# A nanobody against the helical face of FlgN

A leucine on a helix of the target lay at the center of this site, with the nanobody's framework, CDR2 and CDR3 gathered around it. That target was the flagellar biosynthesis protein FlgN from Micrococcaceae. Every structure and binding effect described here was computed, and none was measured at the bench.

The target sequence: MGPMGAGDLSAALWQERRQLELLLFRLETQRLHVLAGNVQWLSFTASEVESVLDRLRFEALARGVESAAVAAEWGLPAQATLNELAAGAPPGAWAEVLQDHLDGLRALLRQLNDAALANEDTLRNLSRPVASGAAAGTRNGDAAATLPADTAGTLDQLTTAGNIERALALVRRTAQPLLEQFLGGNRG

The starting nanobody: QVQLVESGGGVVQPGRSLRLSCAASGFTFSSSYMGWYRQAPGKQRELVAYIRSSDDGGRYADSVKGRFTISRDNSKNTMYLQMNSLKPEDTAVYYCARLDLDEGRVIYWGQGTQVTVSS

Folding the sequences together gives this model.
Amino acid sequence: MGPMGAGDLSAALWQERRQLELLLFRLETQRLHVLAGNVQWLSFTASEVESVLDRLRFEALARGVESAAVAAEWGLPAQATLNELAAGAPPGAWAEVLQDHLDGLRALLRQLNDAALANEDTLRNLSRPVASGAAAGTRNGDAAATLPADTAGTLDQLTTAGNIERALALVRRTAQPLLEQFLGGNRG
Amino acid sequence: QVQLVESGGGVVQPGRSLRLSCAASGFTFSSSYMGWYRQAPGKQRELVAYIRSSDDGGRYADSVKGRFTISRDNSKNTMYLQMNSLKPEDTAVYYCARLDLDEGRVIYWGQGTQVTVSS
């Protein structure tokens, strides 16, 4: 039997943090393509976001076993949140390691929330009708891309609208739900 | 009273198949997320697969993807794990679990069923 509890929990948290970093990258990549008018990538980038969200859900379920084991070892309820585990840790190295995980998670989750809000705004702007001649008001990378009224047939417009709706649904899963998954109900 | 009762474990040769069942009672099975975990001797319990309440396809650990299939029959309150192409490293006690996906944790564990893959 190897070292118990806290080391395994820390390893599981690192796997989740790597997936959160990947999610941030994929959200940022999605936004760059949308801003550049690369609507052909909407479906692919949405699928990439979805795959990371699915992996994160799997990893959270896997981590739940490690959290419960640490809670039992430290005399805490089996359902103790990561915040509660860090607060209830015995004095020593693991208290500091768990606090470092919390600090890193808070920073990543804030960045993810900001990226999700930015992507939501960009995707919603893409779905708005464009008046004739309005497309050219852009600054370097700052203007939201919009669909030109004359570049898509009705079938292409329906396909693009469906891809936008799917992407929006996935982006909404990356803000408050992830905060609840990692940090529990009370966040600042 | 919540009960999760696993069955279908046994001893099989490598390359063979087994089908595990988990009979559930004491909660609304059709609205619950369910999973299979396993624990090999001397190892941590690990998530093998989980399935959503809608049976929209399972999610799998990389080590079993393509070989195992999770499914459910809500009319029988039963979840299944079809295990094909079994390998010695699949040897473990397999546990049925009711999941809380929002909190990322197990609400209730079954007692487990032994699967042994050996020649």

Numbering runs sequentially along each chain, without an antibody scheme. The leucine was target Leu61, which formed a hydrophobic strip with Phe58, Ala62 and Val65, bordered by charged Asp54, Arg55 and Arg57. Each candidate was built from, and compared with, the best design so far, which we will call the template.

## CDR2 and CDR3 around the hydrophobic strip

We began with Tyr50→Glu in CDR2, where the tyrosine rested on target Phe58 and Leu61. The prediction was a large regression from the template. No reliable pose emerged, probably because a carboxylate was a poor replacement for a ring covering nonpolar surface.

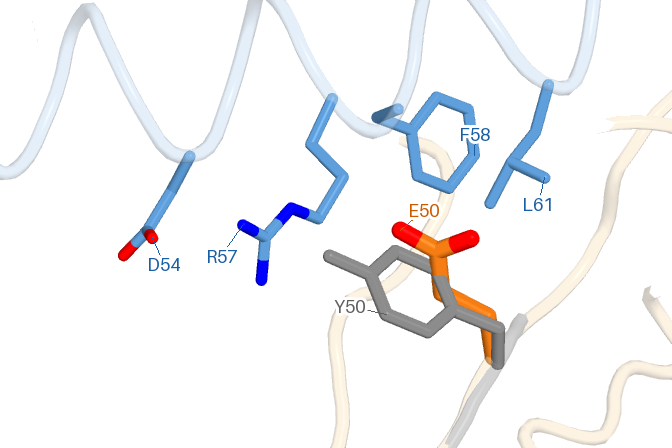
Tyr50→Glu overlaid on the template's pose near target Asp54, Arg57, Phe58 and Leu61, with the old side chain gray, the new one orange and target residues blue. Here and below, any dashes link polar atoms that lie close in one sampled model; the text counts only contacts that most of the models share.

Leu101→Arg changed a CDR3 residue lying against target Arg57 and Leu61. With this edit, the binder was predicted to hold far less tightly. It could not be placed with confidence, and repulsion from Arg57 was a plausible cause.

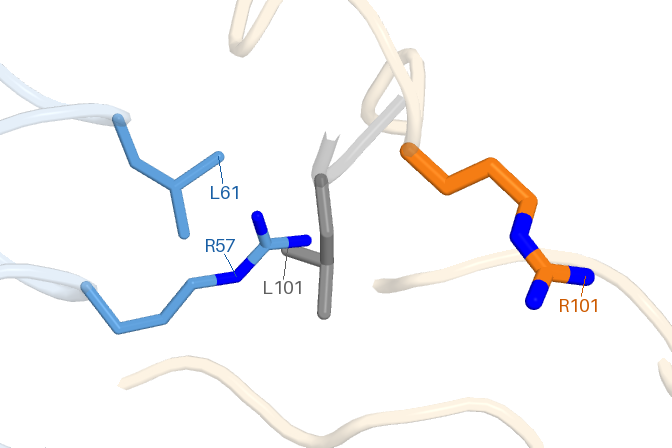
Leu101→Arg beside target Arg57 and Leu61.

Next came Tyr50→Asn, again over the strip, with Arg105→Gly in CDR3. The arginine had leaned on target Gln79 and hydrogen-bonded to its backbone. Our calculations indicated that the pair strongly disfavored complex formation. The pose became uncertain, and either smaller residue might have cost useful packing.

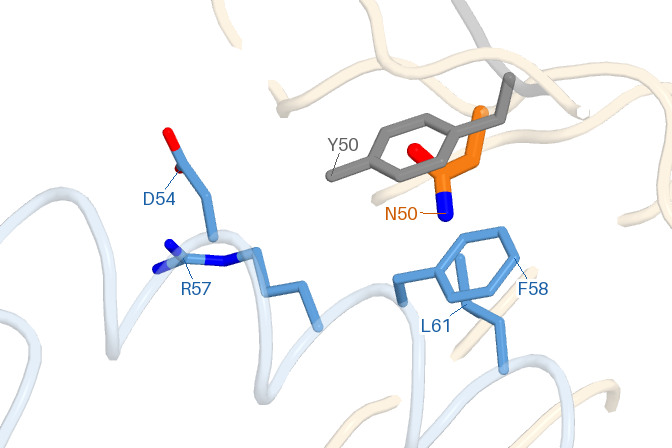
Tyr50→Asn among target Asp54, Arg57, Phe58 and Leu61.

## Along the CDR3 loop

Asp102→Glu came with Ile107→Pro. The aspartate had grazed target Glu180 and Gln181, while the isoleucine had no regular partner. This candidate was computed to fall far below the template. It had no convincing pose; proline may have distorted the loop, though that edit was never tested alone.

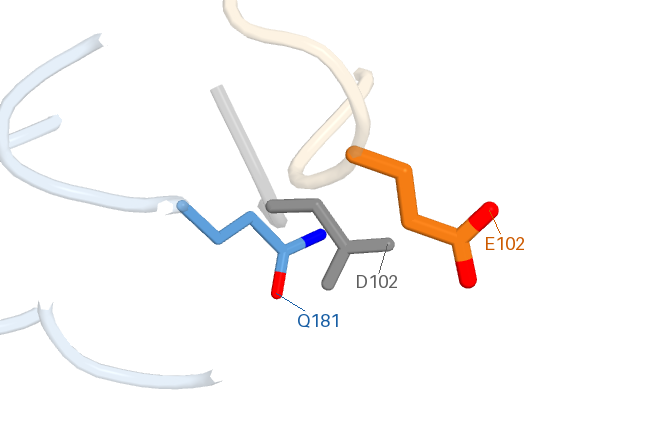
Asp102→Glu near target Gln181.

Asp102→Glu was then paired with Glu103→Arg, whose original glutamate had brushed target Gln181. With these edits, modelled binding was much weaker. No dependable pose remained, a loss that such faint original contacts did not explain.

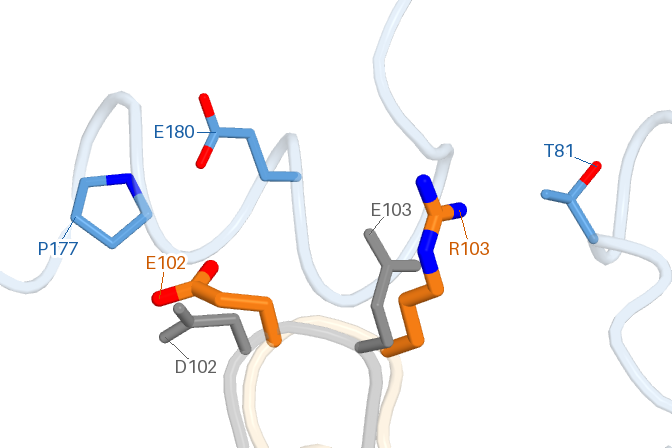
Asp102→Glu and Glu103→Arg overlaid on the template's pose near target Thr81, Pro177 and Glu180.

Leu101→Val shortened the side chain that met target Arg57 and Leu61. Our calculations indicated that it favored complex formation, and this candidate became the template. Valine still sat against Leu61, suggesting that a compact hydrophobic group fitted the space more comfortably.

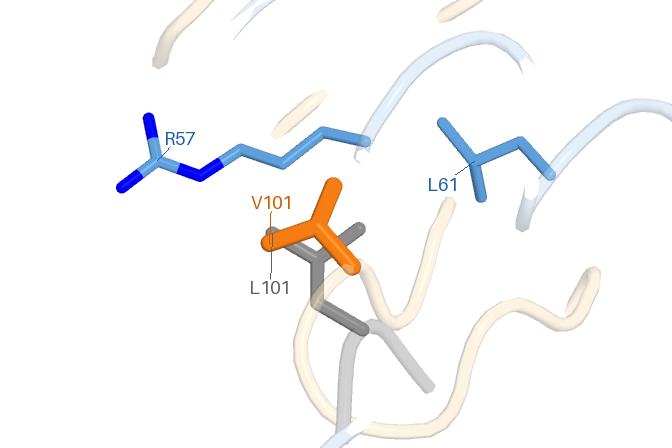
Leu101→Val beside target Arg57 and Leu61.

Gly104→Ser and Arg105→Tyr followed. In the new template, the glycine skimmed target Ala60, Leu61 and Gly64, and the arginine just reached Leu61 and Gln79. The prediction showed essentially no change, so the template stayed. Serine settled against Ala60 and tyrosine against Gln79, but closer contact brought no evident net benefit.

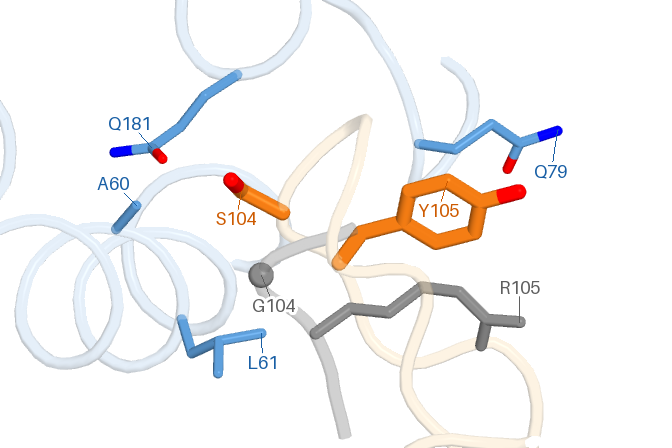
Gly104→Ser and Arg105→Tyr with target Ala60, Leu61, Gln79 and Gln181.

## The charged rim and the neighboring core

Arg59→Lys altered the CDR2 residue salt-bridged to target Asp54, while Gly104→Ala added a methyl group near target Ala60. With both, the binder was predicted to bind more tightly, and both entered the template. Lysine preserved the bridge and alanine nestled against Ala60. That small nonpolar contact may have helped, although the two contributions could not be separated.

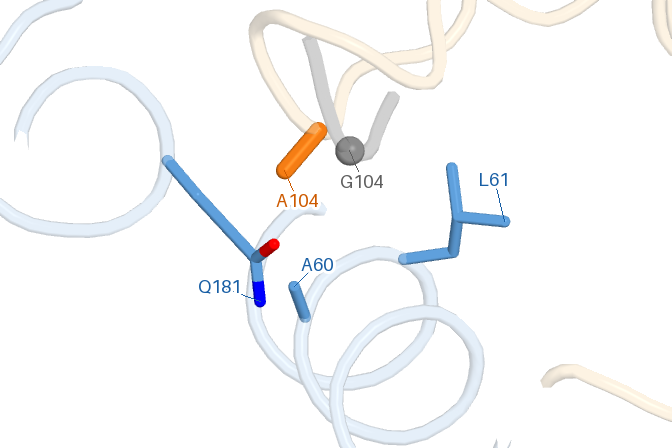
Gly104→Ala with target Ala60, Leu61 and Gln181.

The next candidate combined Tyr50→Ala and Val101→Leu. Both old residues now contacted target Arg57 and Leu61, and the tyrosine also covered Phe58. Our calculations weighed heavily against this complex, leaving no trustworthy pose. Since leucine had been compatible with the starting pose, losing the ring seemed the likelier cause.

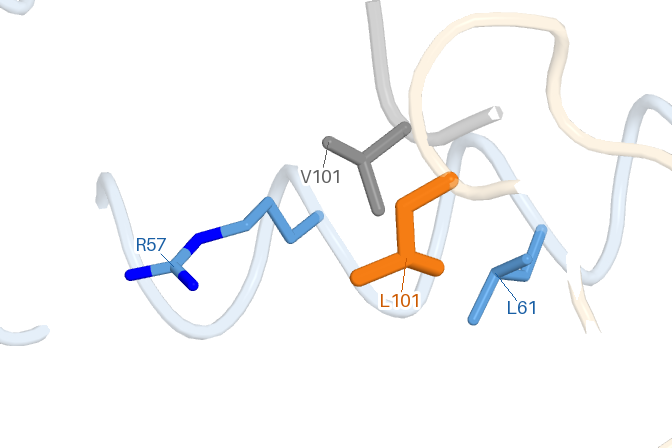
Val101→Leu beside target Arg57 and Leu61.

Lys59→Arg, at the bridge to target Asp54, came with Asp102→Ser, at a glancing contact with target Gln181. The computed result was a regression from the template. Both contacts persisted; elsewhere, the backbone of binder Tyr60 gained a hydrogen bond to target Arg55, while binder Arg105 lost its packing against target Gln79. These shifts offered no clear explanation.

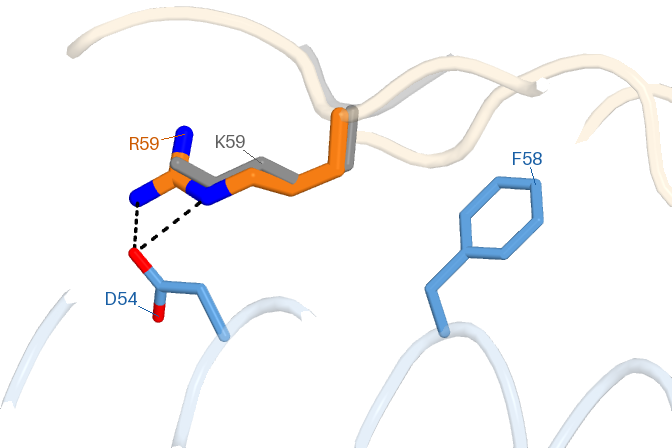
Lys59→Arg near target Asp54 and Phe58.

Leu99→Ile moved a branch in a CDR3 side chain resting on target Leu61. With this edit, the binder was expected to bind far less tightly. Isoleucine still met Leu61, but binder Arg52 now lay near the like-charged target Arg57. Branching closer to the backbone may have shifted the fit.

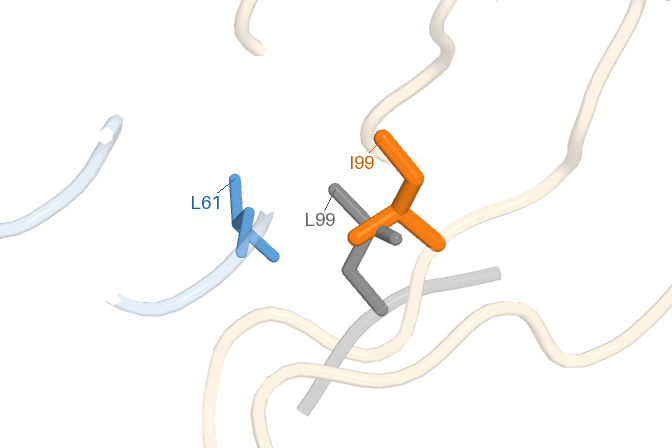
Leu99→Ile beside target Leu61.

Val101→Leu and Asp102→Ser were then combined, replacing the valine against target Arg57 and Leu61 and the aspartate at the edge of Gln181. Our calculations indicated that they strongly disfavored association. The binder found no reliable placement. Both residues had appeared on the poorer side of earlier comparisons, so their costs may have accumulated.

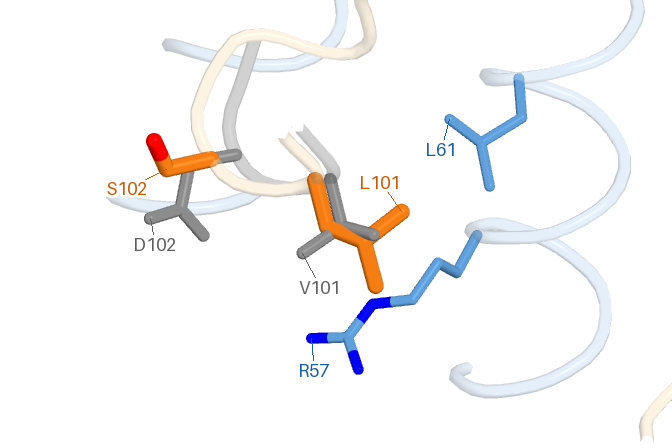
Val101→Leu and Asp102→Ser overlaid on the template's pose near target Arg57 and Leu61.

## The loops around target Arg57

Tyr33→Asp replaced a CDR1 residue that hydrogen-bonded to target Arg57. The prediction was about level with the template, which was retained. Aspartate made no lasting contact, and binder Arg52 again approached Arg57. The hydrogen bond therefore seemed dispensable, unless the added negative charge compensated for it.

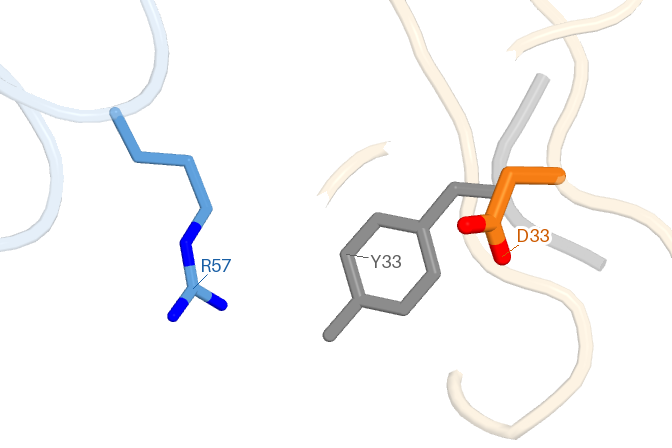
Tyr33→Asp near target Arg57.

Tyr33→Phe, at that same hydrogen bond, was paired with Arg105→Leu, where arginine lay against target Gln79. With these edits, predicted binding was far weaker. Phenylalanine had no steady partner, leucine only grazed target Leu61, and binder Arg52 neared target Arg57. The previous candidate had tolerated both the missing bond and that charge pairing, which cast some suspicion on Leu105.

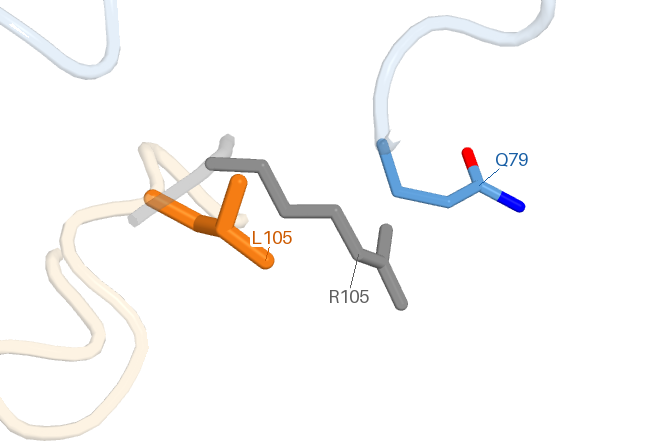
Arg105→Leu near target Gln79.

Tyr33→Gln again changed the partner of target Arg57, this time alongside Glu103→Trp, whose glutamate had lightly touched target Gly185. Our calculations made complex formation much less favorable. The pose was unresolved; a bulky tryptophan may have disturbed CDR3, but neither edit was isolated.

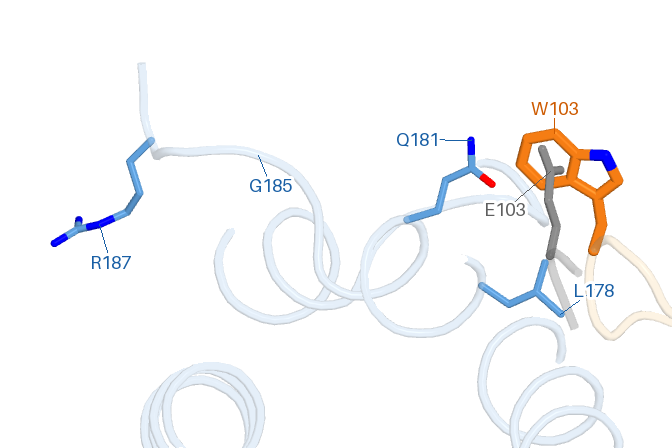
Glu103→Trp with target Leu178, Gln181, Gly185 and Arg187.

Tyr50→Trp enlarged the ring over target Arg57, Phe58 and Leu61, while Arg105→Phe replaced the side chain on target Gln79. The modelled outcome was a steep drop from the template. No pose could be trusted. Perhaps tryptophan was too large for the site, though phenylalanine could also have contributed.

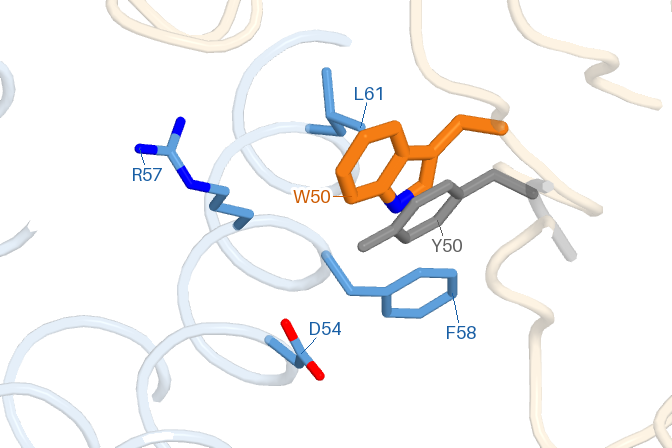
Tyr50→Trp among target Asp54, Arg57, Phe58 and Leu61.

Arg52→Glu reversed the charge of a CDR2 residue with no consistent target contact, and Asp102→Glu lengthened the side chain brushing target Gln181. With this pair, the binder was predicted to bind more tightly, and it became the template. Both glutamates lightly touched target Arg57, suggesting a better electrostatic match, although neither formed a salt bridge. Glu102 had also appeared in much poorer candidates, so any benefit from it may have depended on context.

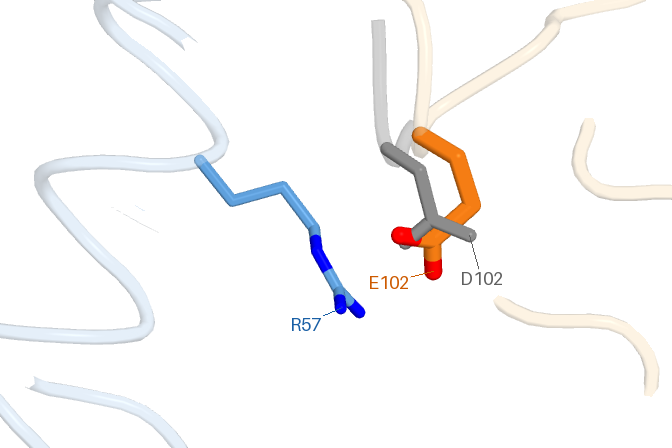
Asp102→Glu near target Arg57.

## The interface as a whole

That candidate was the best overall, carrying Arg52→Glu, Arg59→Lys, Leu101→Val, Asp102→Glu and Gly104→Ala. It was predicted to be far better than the start, with moderate confidence in its interface.

Its sequence: QVQLVESGGGVVQPGRSLRLSCAASGFTFSSSYMGWYRQAPGKQRELVAYIESSDDGGKYADSVKGRFTISRDNSKNTMYLQMNSLKPEDTAVYYCARLDVEEARVIYWGQGTQVTVSS

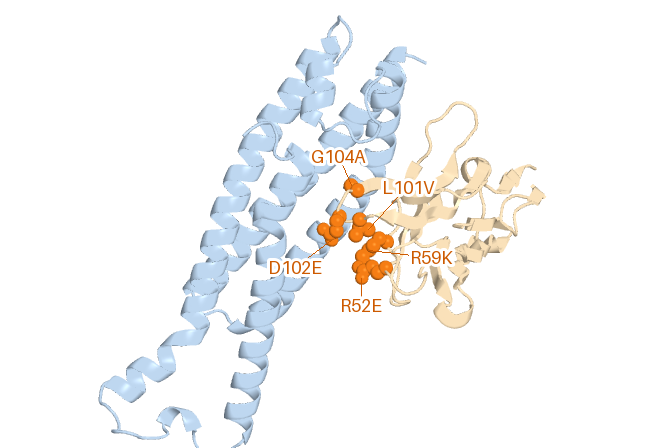
The final complex, with the target pale blue, the binder pale orange and side chains that differ from the start as orange spheres.

What did this target want? The predictions favored a closely fitted hydrophobic cover for its helix. Binder Tyr50 lay across target Arg57, Phe58 and Leu61, while binder Leu99 and compact Val101 closed around Leu61, and small Ala104 met target Ala60. The unedited framework completed the cover, with binder Leu47 and Ala61 at target Phe58, and binder Tyr37 and Trp109 at target Val65.

At the rim, the predictions favored complementary charges: binder Lys59 opposite target Asp54, binder Asp62 opposite target Arg55, and binder Glu52 and Glu102 near target Arg57. They disfavored arginine at binder position 101, isoleucine at 99, and every candidate that replaced Tyr50. In the core, hydrophobic character alone was insufficient, and the predictions favored side chains of a particular size and shape.